The target is a carboxypeptidase regulatory-like domain-containing protein from Planctomycetaceae, possibly just one domain of it: MALIAGCGSVDSWTKSLPDTIEAGGYVTLNSVPVEGASVVFAPVDGKYAATGVTNSSGYFELKAFPSKSGAVPGNYKVGVMQTVQFDDSGKAFDPGEDSEHHDAATASVGWKNALPDRYKSPETSGLTASIPDGGTTEIKIELMP

The starting design is a 63-residue minibinder: SSIVVNRYLLNIFPVKDKKGKLKYYALVFIRIKEGGKLDFDPELYQFDSEKKLKKFIKKLKNQ

Predicted complex (target, then binder):
């Protein structure tokens, strides 16, 4: 096989990523949807993690690979955090600036996890989920204060 | 934990492998200033150790 730049001689030996399936669900805290929550699905027995971010309805879609949507079927432990920025009055606002680089006068403005800390690690959260071979959009991540 | 590095926000999820050794998932957001909202299509990175995670963070600081 000649290795020619620009040649369409892509061989069957090119490794491909595993197939993914549509997977998603909802995050609630005390039955209230959580917007802007980051979820990580850490595989129990598989190789590939998946992540998502919840929208205004608390819905997230999972993505395991940059180039395609979905996740690999299997069992997962789940971590969840919702990172929000607060001003001096304790009022949340859109994150728009690097708070670690603010001067001392803005030191009270920072980034906080708005969810109980136990949920941020798949190891401490107690949260699990299964993604069936046919996929699912009904994974329920129900958090309590 | 969450950290801000230049224009990036990193949500870091510690996890243990089967042998109990700490690993880290880092969900990296590139901020898009659309009313100050974060990018909702972040990239996931995995690190086998805190040392490798810290090296990655230093790399981001140089951008």
């Amino acid at each position: 096989m000649a290795l020619i730049a620009g040649c369409g001689s892509v061989d069957s030996w090119t490794k491909s990523l595993p197939d993914t399936i549509e997977a998603g669900g909802y995050v609630t805290l005390n039955s209230v949807p959580v917007e802007g929550a980051s979820v990580v699905f850490a595989p129990v027995d598989g190789k590939y993690a998946a992540t998502g971010v919840t929208n205004s309805s608390g819905y997230f879609e999972l993505k395991a690979f940059p180039s395609k949507s979905g996740a690999v079927p299997g069992n997962y432990k789940v971590g969840v955090m919702q990172t929000v920025q607060f001003d001096d009055s304790g009022k949340a606002f859109d994150p728009g600036e690097d708070s670690e680089h603010h001067d001392a006068a803005t030191a009270s403005v920072g980034w906080k996890n708005a969810l109980p800390d136990r949920y941020k690690s798949p190891e401490t959260s107690g949260l699990t989920a299964s993604i069936p071979d046919g996929g699912t959009t009904e994974i329920k991540i129900e958090l309590m204060p | 934990s969450s950290i801000v590095v230049n224009r990036y926000l990193l949500n870091i999820f510690p996890v243990k492998d089967k042998k109990g050794k700490l690993k880290y998932y880092a969900l990296v957001f590139i901020r898009i200033k659309e009313g100050g909202k974060l990018d909702f299509d972040p990239e996931l990175y995995q690190f086998d150790s805190e040392k490798k995670l810290k090296k990655f963070i230093k790399k981001l600081k140089n951008q």

The site is a sheet face on the target, where nonpolar Val40, Ala42, Val53, Met81 and Trp111 lie among polar Ser38, Thr51 and Thr83, with Lys120, Ser121, Pro122 and Glu123 alongside. The binder meets it mainly with four strands. Every structure and every effect on binding described here is predicted by a model, and none is measured.

What happens with Val5His + Asn11Thr? The mutant ranks far lower than the start, and the model cannot place it reliably. Binder Val5 has no stable contact, whereas Asn11, in the second strand, hydrogen-bonds to target Ser38 and Thr83. A shorter threonine may not reach them, though either substitution could be responsible.

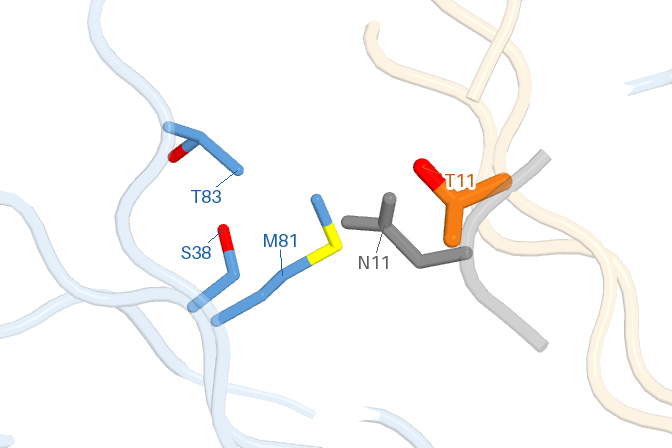
Asn11Thr near target Ser38, Met81 and Thr83, with the old side chain gray, the new one orange and target residues blue. Each close-up shows one of several predicted models, with close polar atoms joined by dashes; the description keeps to bonds found in a majority of the models.

How does Ile3Arg + Asn11Pro fare? It is computed to be unfavorable. Binder position 3 stays out of contact, while Pro11 keeps none of the asparagine's interactions and the binder shifts. Proline lacks both a polar side chain and a backbone NH, so it probably suits this strand poorly.

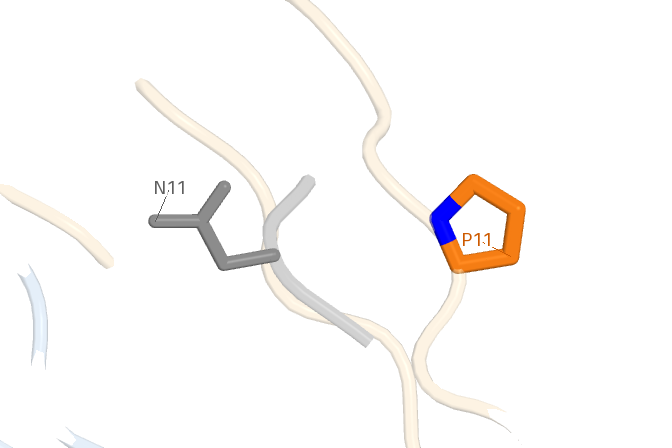
Asn11Pro, with the old binder laid onto the new pose and no target residue near enough to draw.

What about Ile12Leu + Lys37Arg? This mutant ranks higher and becomes the current lead. Binder position 12 loses a faint touch with target Met81, and loop position 37 trades one with Pro95 for one with Gln85. The pose moves, bringing binder Phe13 against target Pro122 and Val15 against Ala42, while hydrogen bonds to Ser38 and Thr83 go. The new seating may explain the gain.

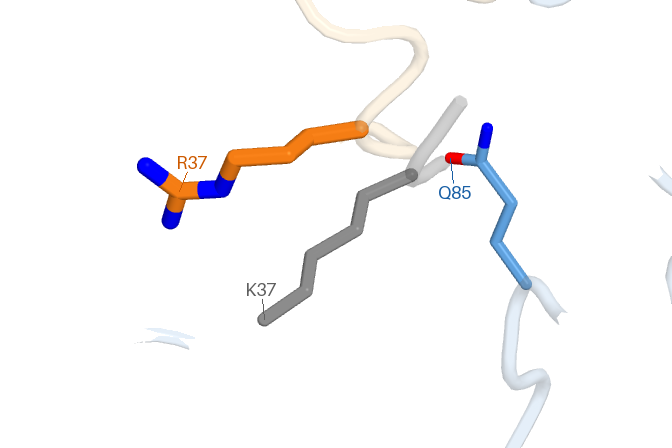
Lys37Arg beside target Gln85, with the old binder laid onto the new pose.

What does Phe40Lys do in the same binder loop? It is expected to give a stronger binder and is carried forward. The phenylalanine rests against target Gly36 and Val53, while the lysine only grazes Ser38 and Val53 in a shifted pose. Contacts do not explain the gain, although a positive charge may suit the target's acidic loop around Glu97.

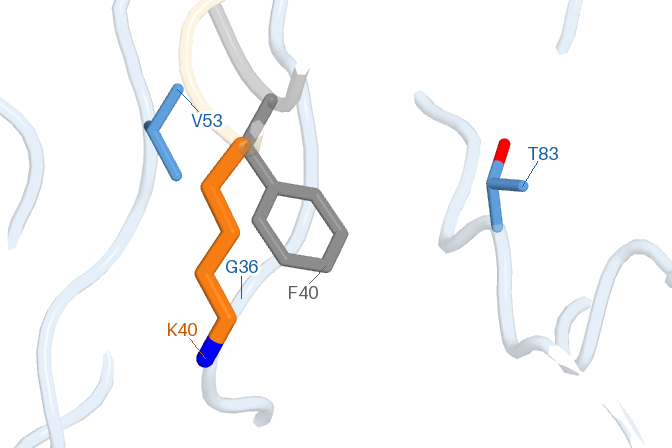
Phe40Lys with target Gly36, Val53 and Thr83.

And Val4Thr + Gly36Asp? The ranking is essentially unchanged, so the current lead stays. Binder position 4 brushes target Trp111 either way, and position 36 bonds to target Gln85 through its backbone, which aspartate can also do.

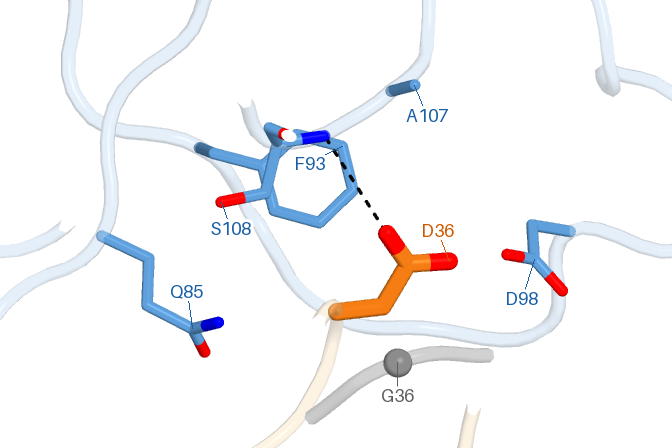
Gly36Asp near target Gln85, Phe93 and Asp98, with the old binder laid onto the new pose.

Where does Ser2Thr + Ile30Arg land? It ranks higher and takes over as the current lead. Like the serine, binder Thr2 lies against target Trp111 and hydrogen-bonds to Lys120, while position 30 remains out of contact. As the pose adjusts, binder Asn11 settles against target Lys120 and Pro42 against Ser38. Threonine favors strands and may steady the first one, but its share of the gain is unknown.

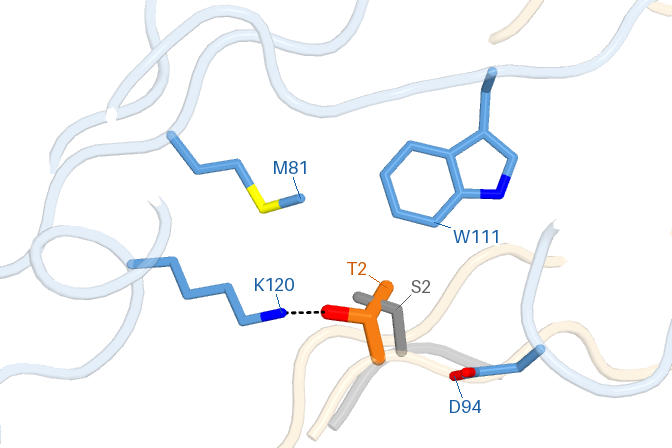
Ser2Thr with target Met81, Asp94, Trp111 and Lys120.

What follows from Leu12Ile + Glu34Lys? The pair is computed to be strongly unfavorable. Binder Ile12 just reaches target Met81, and position 34 touches nothing before or after. Yet the binder slides, with Thr2 and Asn11 leaving target Lys120 for Thr83, which suggests an indirect effect on its seating.

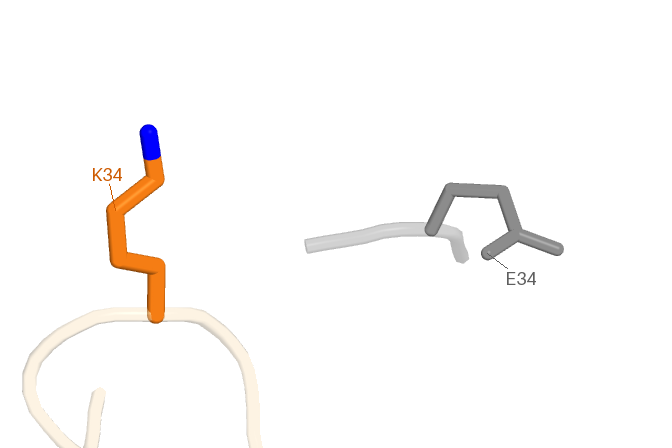
Glu34Lys, with the old binder laid onto the new pose and no target residue within drawing range.

How about Val4Leu + Val15Tyr? A weaker binder is expected. Position 4 still skims target Trp111, but where binder Val15 nestles against target Ala42 and Pro122, tyrosine only brushes Ser121, Pro122 and Glu123. The ring may be too bulky, and the shifted binder loses its hydrogen bonds to target Lys120.

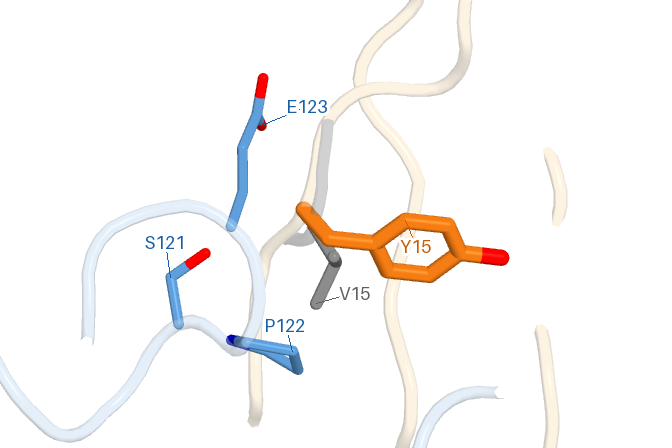
Val15Tyr beside target Ser121, Pro122 and Glu123, with the old binder laid onto the new pose.

What comes of Val4Tyr + Lys18Met? It ranks about level with the current lead and is not kept. Binder Tyr4 meets target Trp111 more fully than valine does, without evident benefit. Met18 retains the lysine's contacts with target Val44 and Asp45, including a bond to Val44 that needs only backbone atoms.

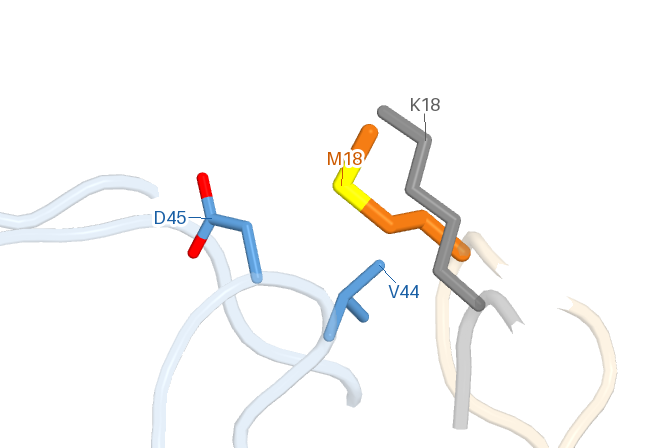
Lys18Met with target Val44 and Asp45.

What does Asn11Met do alone? It is computed to be unfavorable. Methionine keeps the contact with target Met81 but cannot replace the asparagine's hydrogen bond to the Lys120 backbone, and binder Thr2 loses its bond to Lys120 too. The amide appears to matter here.

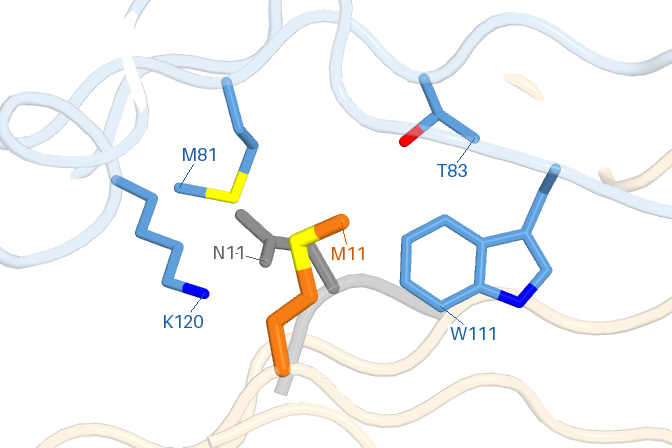
Asn11Met among target Met81, Thr83, Trp111 and Lys120.

How does Thr2Ser + Arg30Glu compare? It ranks lower. Binder Ser2 still bonds to target Lys120 but loses Trp111 as the pose shifts. Serine does reach Trp111 in an earlier design, so the missing methyl is an incomplete explanation. The charge reversal at binder position 30 may contribute despite making no contact.

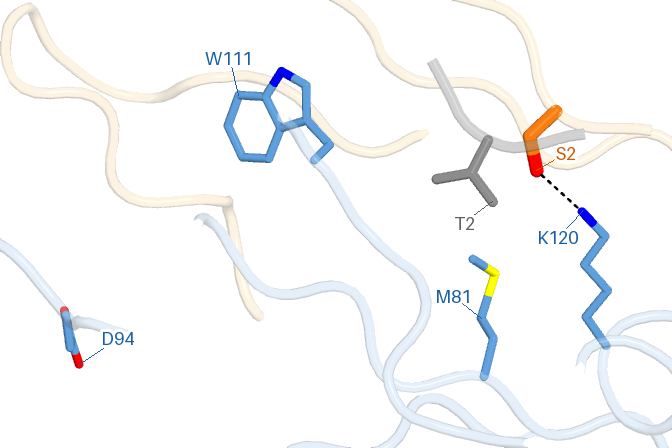
Thr2Ser with target Met81, Asp94, Trp111 and Lys120.

What of Tyr25Phe + Arg37Lys? The mutant is expected to be a much weaker binder. In the third strand, Phe25 adds target Val40 and Ala49 to the tyrosine's Ala42 contact, while Lys37 loses the light touch with Gln85. The binder shifts and its bonds to target Lys120 break, a loss the extra nonpolar contact apparently cannot offset.

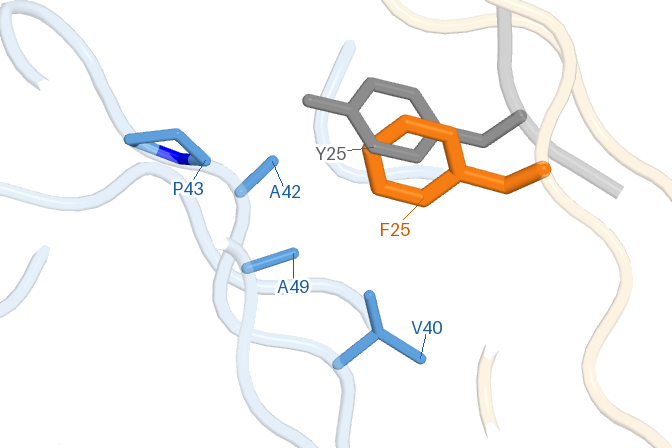
Tyr25Phe with target Val40, Ala42, Pro43 and Ala49.

What is the effect of Val15Glu + Arg31Gln? It ranks far lower, with no dependable placement. Binder Arg31 only skirts target Gln85 and Val109, but Val15 sits against nonpolar Ala42 and Pro122. A carboxylate there, close to target Glu123, is the likelier cause.

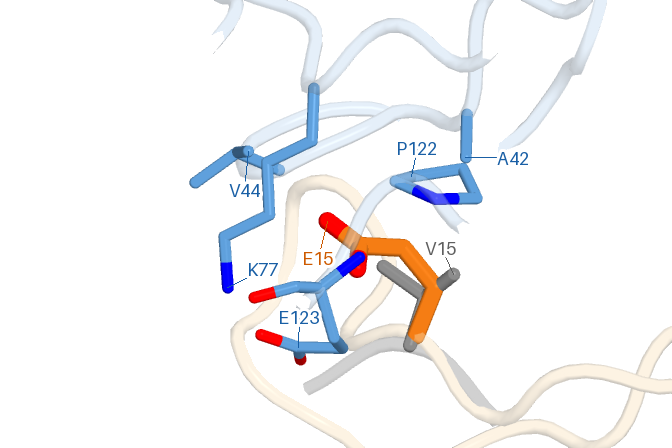
Val15Glu laid onto the earlier design's pose, near target Ala42, Lys77, Pro122 and Glu123.

Where does Phe13Glu + Pro42Tyr lead? It is computed to be highly unfavorable, and the binder docks differently. Glu13 meets target Lys120 and Ser121 but gives up the phenylalanine's hold on Val40 and Pro122. Tyr42 exchanges the proline's contact with target Ser38 for Thr51, Gly52, Val53 and Lys63. Even with hydrogen bonds, that new patch seems a poor substitute.

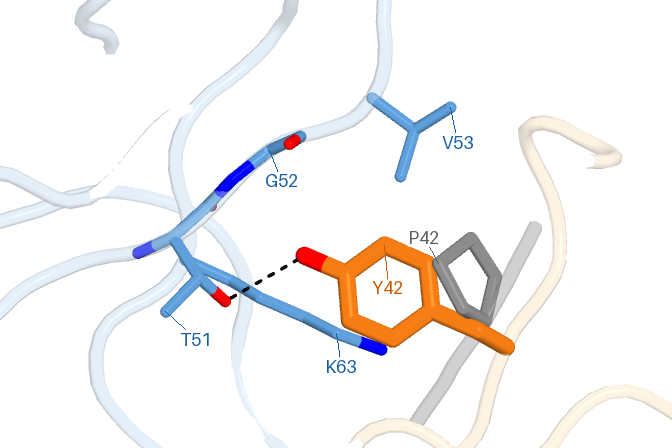
Pro42Tyr with target Thr51, Gly52, Val53 and Lys63, the old binder laid onto the new pose.

And Leu9Ile + Gln46Arg? This mutant ranks much lower. Binder position 9 stays against target Trp111, while position 46 loses slight contact with Lys47 and Ala49. Binder Thr2 again moves from target Lys120 to Thr83. Isoleucine's branching or repulsion between the arginine and target Lys47 could be the trigger.

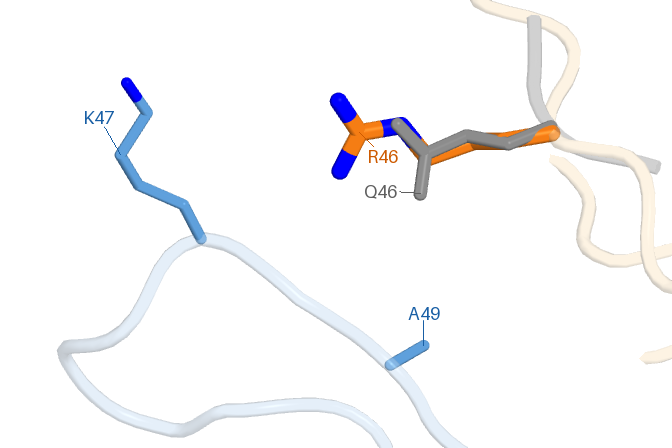
Gln46Arg near target Lys47 and Ala49.

What if Leu12Ile + Arg37Lys restores those starting residues? The result is expected to be a weaker binder. Ile12 grazes target Met81 and Lys120, Lys37 loses Gln85, and the hydrogen bonds to Lys120 vanish in a shifted pose. This supports the Leu12 and Arg37 pair without separating their roles.

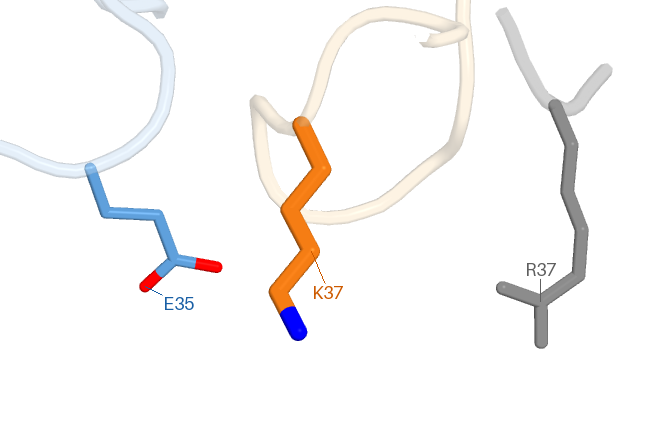
Arg37Lys with target Glu35, the old binder laid onto the new pose.

How does Val15Thr fare by itself? It is computed to be strongly unfavorable. Threonine keeps target Pro122 but swaps Ala42 for Glu123, and binder Asn11 comes away from target Lys120. Since a hydroxyl merely replaces a methyl, this spot seems to need nonpolar character as well as compact size.

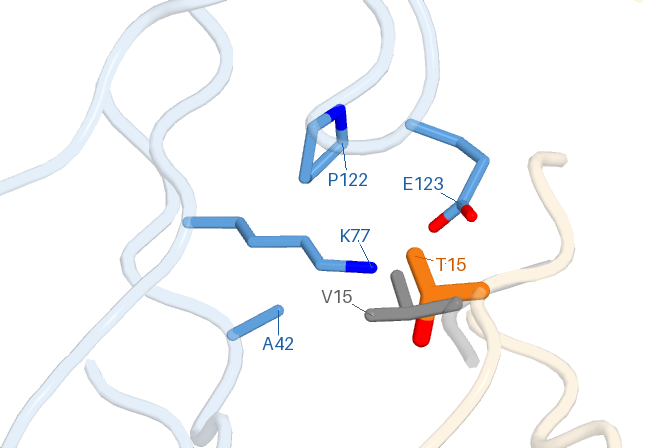
Val15Thr with target Ala42, Lys77, Pro122 and Glu123.

What happens with Asp39Gly + Asp41Val? The mutant ranks higher and becomes the current lead. Binder position 39 remains out of contact and position 41 still grazes target Val53, while Arg37 gains target Phe93 and Phe29 loses Thr83. Removing negative charge may ease the approach to target Glu97 and Glu100, though neither substitution is tested alone.

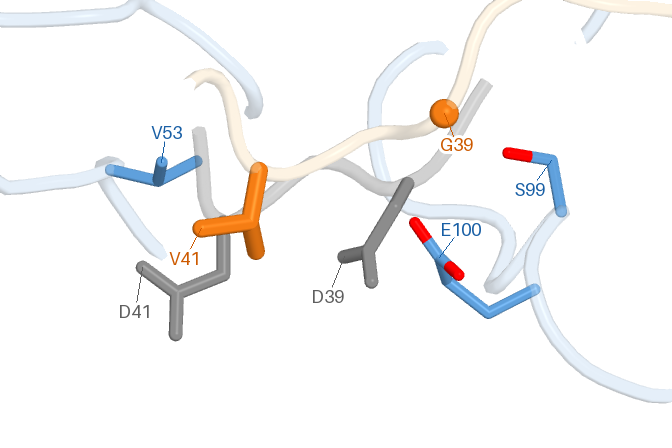
Asp41Val and Asp39Gly with target Val53, Ser99 and Glu100.

What about Phe13Tyr + Leu44Met? A far weaker binder is expected. Tyr13 keeps target Val40 and Pro122 but trades Ser121 for Met81 and Lys120. In the fourth strand, Met44 keeps target Thr51 but leaves Val40 for Ala49 and Ala50. Binder Thr2 and Asn11 lose their bonds to target Lys120, perhaps disturbed by the added hydroxyl.

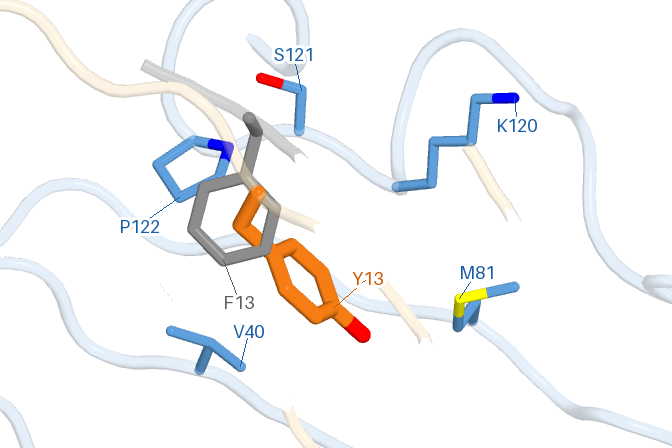
Phe13Tyr with target Val40, Met81, Lys120, Ser121 and Pro122.

The best design overall carries Ser2Thr + Ile12Leu + Ile30Arg + Lys37Arg + Asp39Gly + Phe40Lys + Asp41Val, and it ranks far higher than the start, with a confidently predicted interface: STIVVNRYLLNLFPVKDKKGKLKYYALVFRRIKEGGRLGKVPELYQFDSEKKLKKFIKKLKNQ

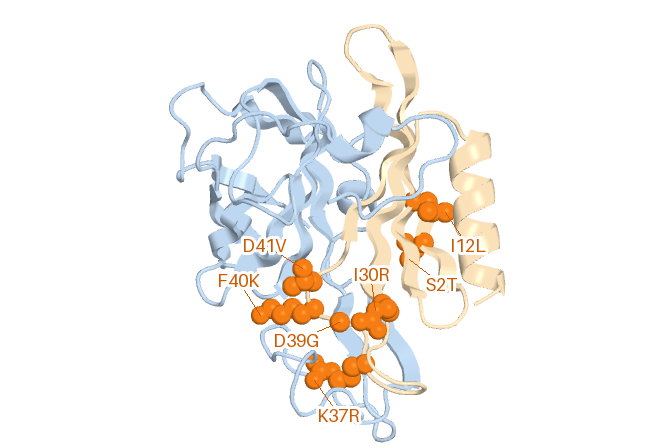
The final complex, with the target pale blue, the binder pale orange and side chains that differ from the start as orange spheres.

What, then, does this target want? The predictions favor a nonpolar center, with binder Phe13 over target Val40 and Pro122 and a compact Val15 against Ala42 and Pro122. Binder Leu9, Tyr25, Leu27, Phe29 and Leu44 extend that surface, and the backbones of Lys16 and Lys18 fasten its edge. They also favor small polar side chains, binder Thr2 and Asn11, hydrogen-bonded to target Lys120, with Leu12 retained next door. In the binder's loop they favor positive over negative charge, with Arg37 forming a salt bridge to target Glu97 and Lys40 bonding to the Gly96 backbone.

The predictions argue against polar or bulky residues at binder position 15, against losing the amide at 11 and, less directly, against changing Phe13. Above all, they disfavor changes that pull the binder off target Lys120, even when new contacts appear elsewhere.